Mutating a minibinder against a mackerel kinase

The target is homeodomain-interacting protein kinase 1-like from Scomber scombrus.

Target sequence, possibly a single domain: MGTTSSSSADDSCIEDYKFLSRLGYGGFGDVFKCVDKRTKKIVALKVSNRPWGLVREASMLKKLMDHKLDQCNIVKFYNSFGTDRCLVFEPLDISLKGHLAETKVVMQLQDIRTVIEQMAEALDALKKIGVIHSDVNTNNIMLMDRVRPFRVKLIDFGMAISTCSAEQSHIDHGYSNR

Starting binder: MEIKEVRKKALKILTKYSSLKIVKFFLELLEIAYEEEKKENGGGSEIAKELKEIIEKLKEMKKEMIKKKEKKQ

Predicted complex (target, then binder):
Amino acid sequence: MGTTSSSSADDSCIEDYKFLSRLGYGGFGDVFKCVDKRTKKIVALKVSNRPWGLVREASMLKKLMDHKLDQCNIVKFYNSFGTDRCLVFEPLDISLKGHLAETKVVMQLQDIRTVIEQMAEALDALKKIGVIHSDVNTNNIMLMDRVRPFRVKLIDFGMAISTCSAEQSHIDHGYSNR
Amino acid sequence: MEIKEVRKKALKILTKYSSLKIVKFFLELLEIAYEEEKKENGGGSEIAKELKEIIEKLKEMKKEMIKKKEKKQ
Repeated sequence: MGTTSSSSADDSCIEDYKFLSRLGYGGFGDVFKCVDKRTKKIVALKVSNRPWGLVREASMLKKLMDHKLDQCNIVKFYNSFGTDRCLVFEPLDISLKGHLAETKVVMQLQDIRTVIEQMAEALDALKKIGVIHSDVNTNNIMLMDRVRPFRVKLIDFGMAISTCSAEQSHIDHGYSNR
Repeated sequence: MEIKEVRKKALKILTKYSSLKIVKFFLELLEIAYEEEKKENGGGSEIAKELKEIIEKLKEMKKEMIKKKEKKQ
């Protein structure tokens, strides 16, 4: 969203970003830490390894931002470019799974409670707009930083579906069995 | 302690979303909390017992969800 982040993703190109490091890798492609040369801000850049890009995910993310779900513990999506081969997000620190794997980091009951509360908020917001994430797990929940109380955000909408466009409006979501 | 609020939140969400992935997510977190509480204060602590009760309830829900999927086939 932003003020007028271009109405056209085509205005951005890979040369607008200075690559700093690789944050992750998966079947979709790679995630990089970059500086946006225009804003001077750090961003996360998800780059598709497929010629058709991340079209469905980009469309879903635009819907989520239109409904302001970045205010409900869902990652902020800035824009896409290169025919949706590149998705630009706010930077986040580490996945919850990665955080839990560090042996010197102990999650206390209060940390678990606040994570559950924040994810409940995100899921409720998604339900209100008829969206099912479909892949909730500790890899897809990111910490913003390592400072208590932890702030977490739900990521990776590549498997997300819309129940409003695919289902009868009054059918229980359990019936569609996501 | 606030463990009863965690139980309430988890059950409320699962009533709304009825999802194996969400149940597994909650179980993963709660089992970590239980193992940590066991290390720190022993398995007989009130918190450890409450965590175990919540975990067992969610495991039952998981089994029921799996059985329902198998019967539909």

All structures and binding outcomes here are computed predictions, and none has been measured.

What happens when the binder's Ser19, a loop residue with no lasting target contact, is mutated to Asp?

Prediction: The mutant scores above the starting binder and becomes the parent sequence. Asp19 forms no stable contact either, so the contacts leave the gain unexplained.

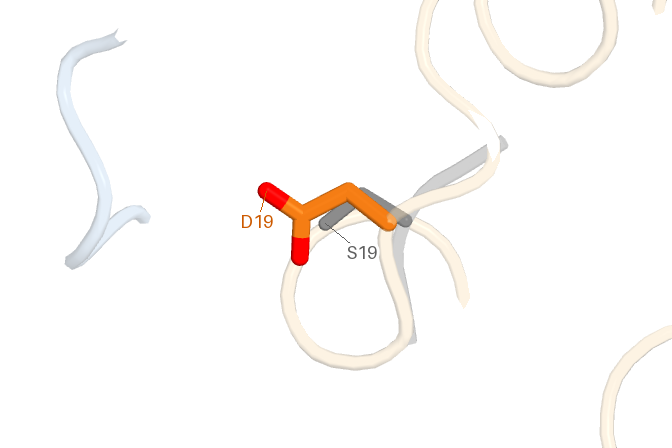
Ser19 to Asp, with no target residue near enough to draw; close-ups show old side chains in gray, new ones in orange and target residues in blue. These views use one predicted model apiece and draw its polar contacts as dashes; only those that persist from model to model count as bonds in the text.

What about Glu2 to Arg with Phe26 to Asn? Glu2, in the binder's first helix, rests against target Arg113, and Phe26, in the second, against target Ile116.

Prediction: The pair is computed to be strongly unfavorable, and no reliable binding pose emerges. Arg2 may repel Arg113, and the small, polar Asn26 may leave Ile116 uncovered; either could be responsible.

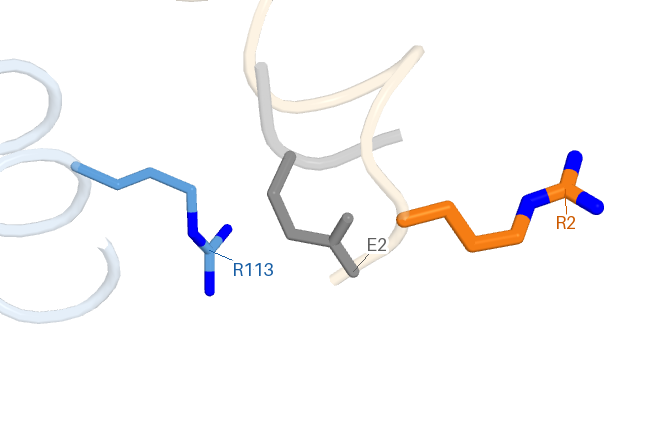
Glu2 to Arg, overlaid on the parent's pose, beside target Arg113.

How does the binder respond to Tyr17 to Asp with Lys21 to Gln? Tyr17, in the loop, lies against target Leu123 and Lys127 and hydrogen-bonds to their backbones. Lys21, in the second helix, forms a salt bridge with target Asp135 and a hydrogen bond to the Ser134 backbone.

Prediction: This mutant scores far below the parent sequence. Asp17 holds no regular contact, Gln21 only grazes target residues 134 to 136, and binder Lys16 loses its salt bridge to target Asp124. Losing the ring and both residues' hydrogen bonds plausibly loosens this end of the interface.

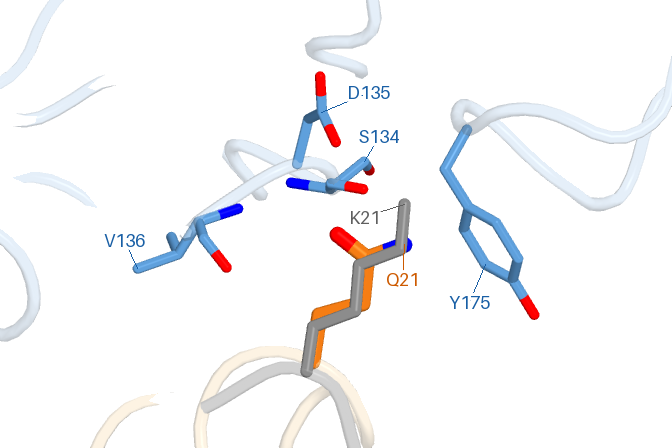
Lys21 to Gln, with target Ser134, Asp135 and Val136.

What does Tyr17 to Gln do alone, at that same contact with target Leu123 and Lys127?

Prediction: It is expected to reduce affinity. Gln17 does not settle on the target, and the Lys16 salt bridge again disappears. Gln can hydrogen-bond, but probably lacks the reach and flat nonpolar surface that hold tyrosine here.

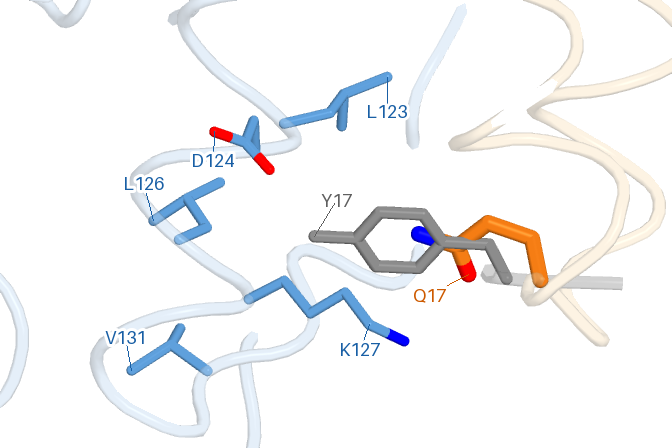
Tyr17 to Gln, with target Leu123, Asp124, Leu126, Lys127 and Val131.

What follows from Ile13 to Val with Phe25 to Trp? Ile13, in the first helix, touches target Ala120 and Leu123. Phe25, in the second, nestles among target Met119, Val136, Thr138 and Ile141.

Prediction: The mutant comes out far behind, without a dependable pose. Trp may be too bulky for this largely nonpolar pocket, though the shorter Val13 could also leave a gap.

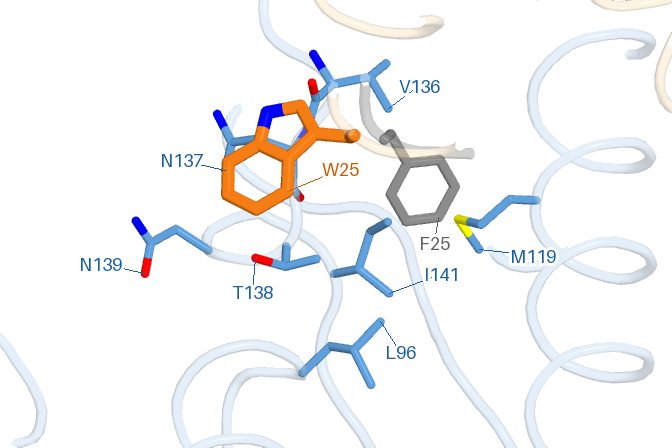
Phe25 to Trp, overlaid on the parent's pose, with target Met119, Val136, Thr138 and Ile141.

How does Glu2 to Leu with Ala33 to Gly fare? Glu2 leans on target Arg113, while Ala33, in the second helix, just brushes target Leu109 and Ile112.

Prediction: The pair is predicted to strengthen binding, and both mutations join the parent sequence. The new residues keep the same contacts. Leu may suit the hydrocarbon stretch of Arg113, but neither mutation can be credited separately.

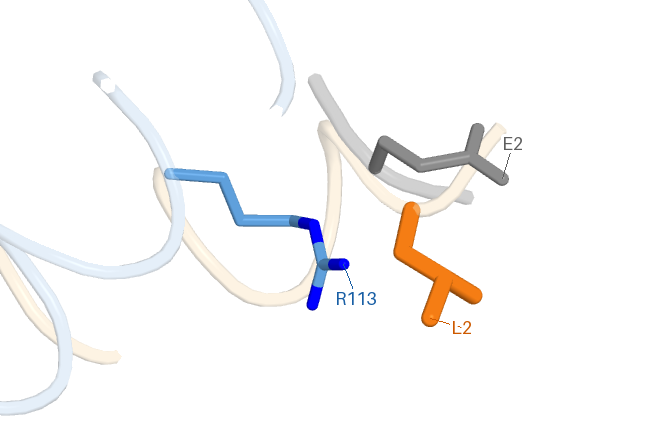
Glu2 to Leu, beside target Arg113.

What if Lys21 to Arg accompanies Phe25 to Tyr? Lys21 engages target Ser134 and Asp135, and Phe25 occupies the pocket by target Met119.

Prediction: Affinity is expected to fall sharply, and the binder's placement becomes uncertain. Both changes look conservative, but Tyr may bury a hydroxyl without a partner, and Arg's broader tip may fit poorly.

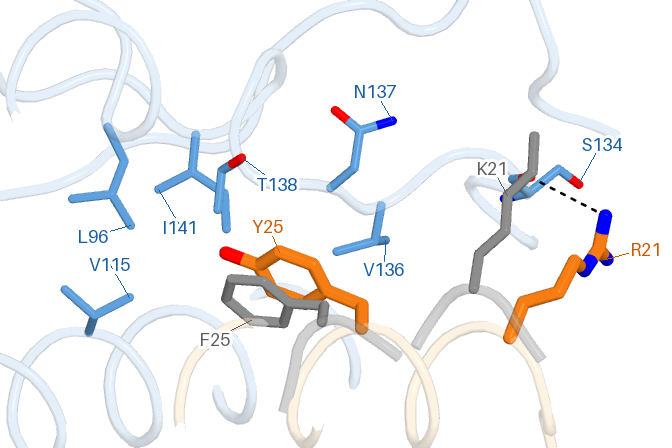
Phe25 to Tyr and Lys21 to Arg, with target residues including Ser134, Val136, Thr138 and Ile141.

What comes of Lys16 to Tyr with Lys21 to Asn? Lys16, in the first helix, forms a salt bridge with target Asp124 and a backbone hydrogen bond with Lys127. Lys21 pairs with target Asp135 and bonds to the Ser134 backbone.

Prediction: This mutant comes out ahead and becomes the parent sequence. Tyr16 hydrogen-bonds to Asp124 and lies against Lys127, while binder Lys12 takes over the salt bridge to Asp124. Asn21 keeps the Ser134 bond, so the Asp135 salt bridge appears dispensable. The added ring contact may help, although the mutations' effects cannot be separated.

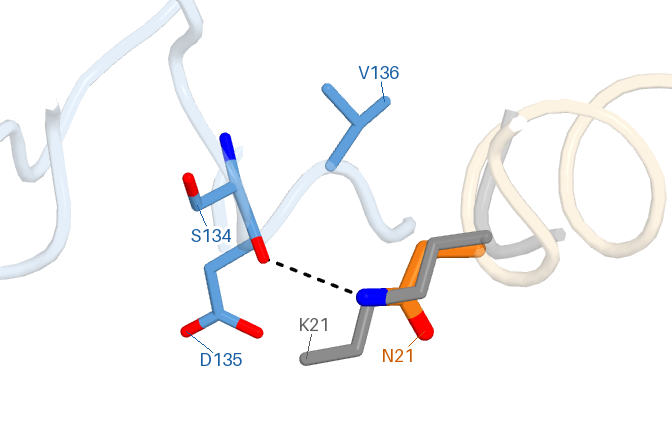
Lys21 to Asn, with target Ser134, Asp135 and Val136.

What is the effect of Tyr16 to Lys with Ile32 to Gln? Tyr16 contacts target Asp124 and Lys127, and Ile32, in the second helix, sits against target Leu100 and Ile112.

Prediction: The combination is computed to be unfavorable. Lys16 regains its Asp124 salt bridge, but Lys12 loses its own and the packing on Lys127 goes. Gln32 touches Leu100 and bonds to its backbone, yet no longer packs against Ile112. Lost nonpolar contact may outweigh the new polar bonds.

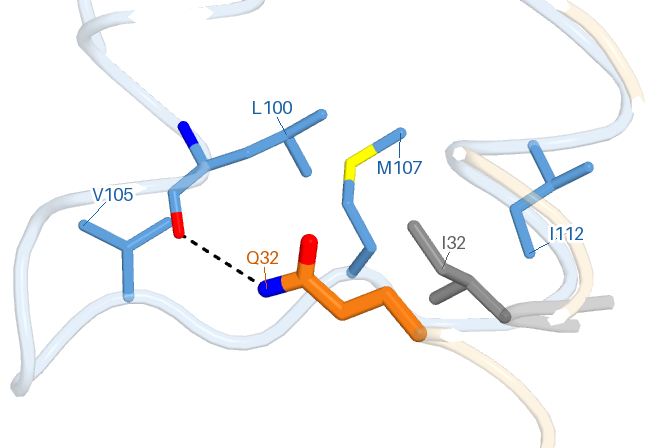
Ile32 to Gln, with target Leu100, Val105, Met107 and Ile112.

Where do Asp19 to Tyr and Phe25 to Ile lead? Asp19 now skims target Ser134, and Phe25 fills the pocket by target Met119.

Prediction: Binding is predicted to weaken greatly, with no convincing pose. Ile is nonpolar but probably cannot fill the space of a flat ring; Tyr19 might also disturb the loop.

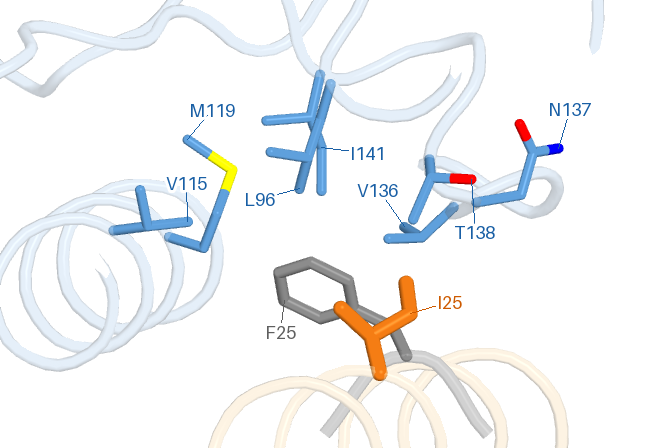
Phe25 to Ile, with target residues including Met119, Val136, Thr138 and Ile141.

How about Val6 to Gln with Ile47 to Asn? Val6, in the first helix, rests on target Arg113 and Ile116. Ile47, in the third, makes glancing contact with target Leu109.

Prediction: The mutant scores well below the parent sequence. Gln6 keeps Arg113 but trades Ile116 for Glu117, and Asn47 sits against Leu109, which binder Ile3 no longer touches. Polar amides probably suit this greasy surface poorly, and Asn47 might also unsettle the binder's fold.

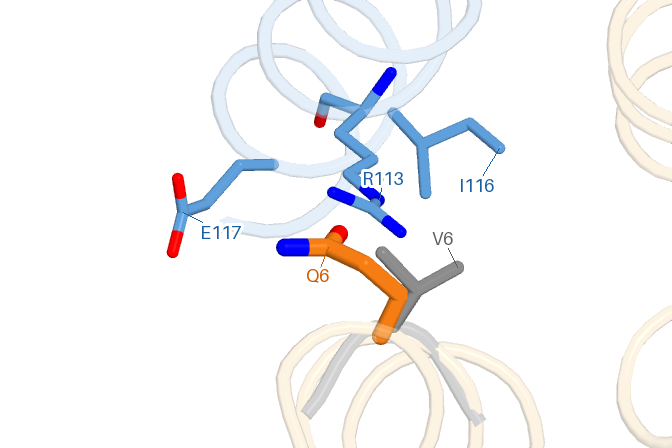
Val6 to Gln, with target Arg113, Ile116 and Glu117.

What results from Asn21 to Tyr with Phe25 to Asp? Asn21 bonds to the target's Ser134 backbone, and Phe25 lies in the pocket by target Met119.

Prediction: These mutations are computed to be highly unfavorable, leaving the pose unresolved. Burying Asp's charge among nonpolar side chains is a likely cost, and Tyr21 may add crowding.

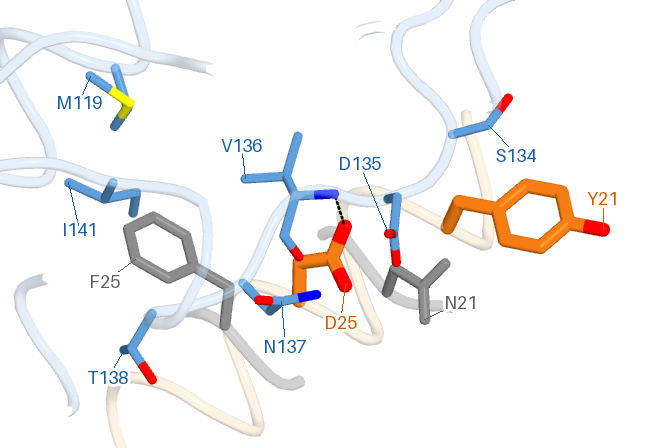
Phe25 to Asp and Asn21 to Tyr, with target residues including Met119, Ser134, Asp135 and Val136.

What does Ile3 to Val change, where the binder's first helix meets target Leu109?

Prediction: The mutant scores about level with the parent sequence, which is retained. Val3 loses regular contact with Leu109, suggesting that this contact contributes little.

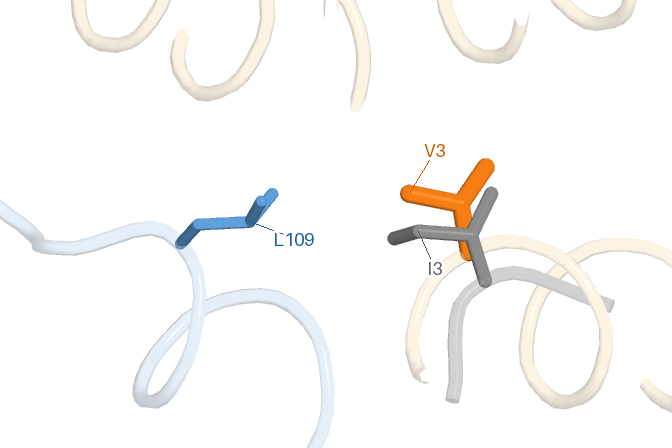
Ile3 to Val, beside target Leu109.

What does Ile32 to Gln do by itself, at the contact with target Leu100 and Ile112?

Prediction: It is predicted to weaken binding. Gln32 only brushes both residues, and binder Leu29 also loses its packing against Ile112. This isolated change suggests that the patch prefers a nonpolar partner.

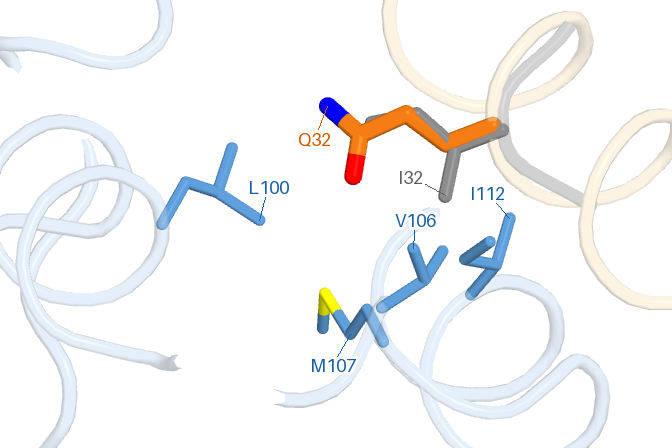
Ile32 to Gln, with target Leu100, Val106, Met107 and Ile112.

What happens with Glu36 to His? Glu36, in the second helix, lightly touches target Val106 and Met107.

Prediction: Expected affinity is essentially unchanged, and the parent sequence stays. His36 rests against target Gln108, apparently exchanging one peripheral contact for another.

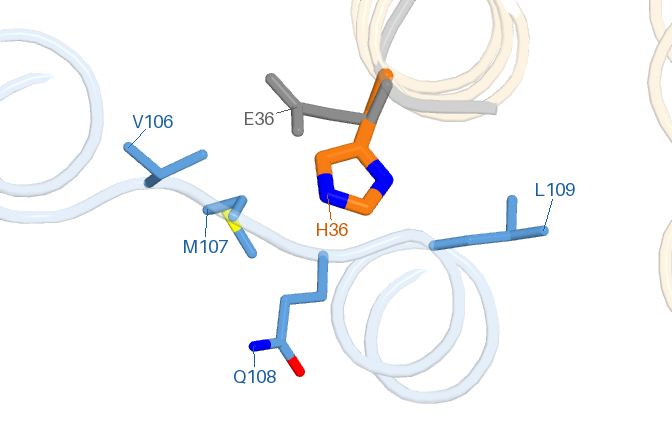
Glu36 to His, with target Val106, Met107, Gln108 and Leu109.

The best design carries Glu2 to Leu, Lys16 to Tyr, Ser19 to Asp, Lys21 to Asn and Ala33 to Gly. It scores far above the starting binder, and its interface is predicted with confidence.

Its sequence: MLIKEVRKKALKILTYYSDLNIVKFFLELLEIGYEEEKKENGGGSEIAKELKEIIEKLKEMKKEMIKKKEKKQ

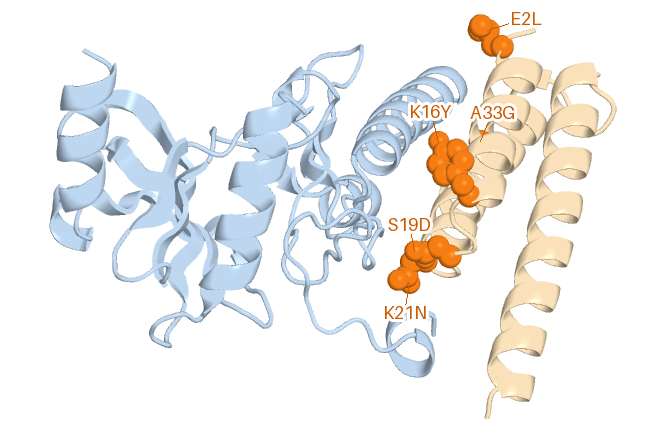
The whole final complex, with the target in pale blue, the binder in pale orange and side chains that differ from the start as orange spheres.

The predictions favor nonpolar binder side chains along the target's hydrophobic surface: Val6 and Phe26 at Ile116, Ile13 and Ile22 at Leu123, and Leu29 and Ile32 around Ile112. They favor Phe25 in the pocket formed by target Met119, Val136, Thr138 and Ile141. Every mutant replacing it falls far behind, although each carries a second mutation.

Near target Asp124 and Lys127, the predictions favor side chains that both pack and hydrogen-bond: binder Tyr17 and, less certainly, Tyr16. Binder Asn21 supplies a hydrogen bond to target Ser134 without needing a charge, while positions 3 and 36 tolerate the changes tried. The clearest things to avoid are replacing Tyr17 with a smaller polar residue and making position 32 polar; changing the size, shape or polarity of Phe25 also looks risky.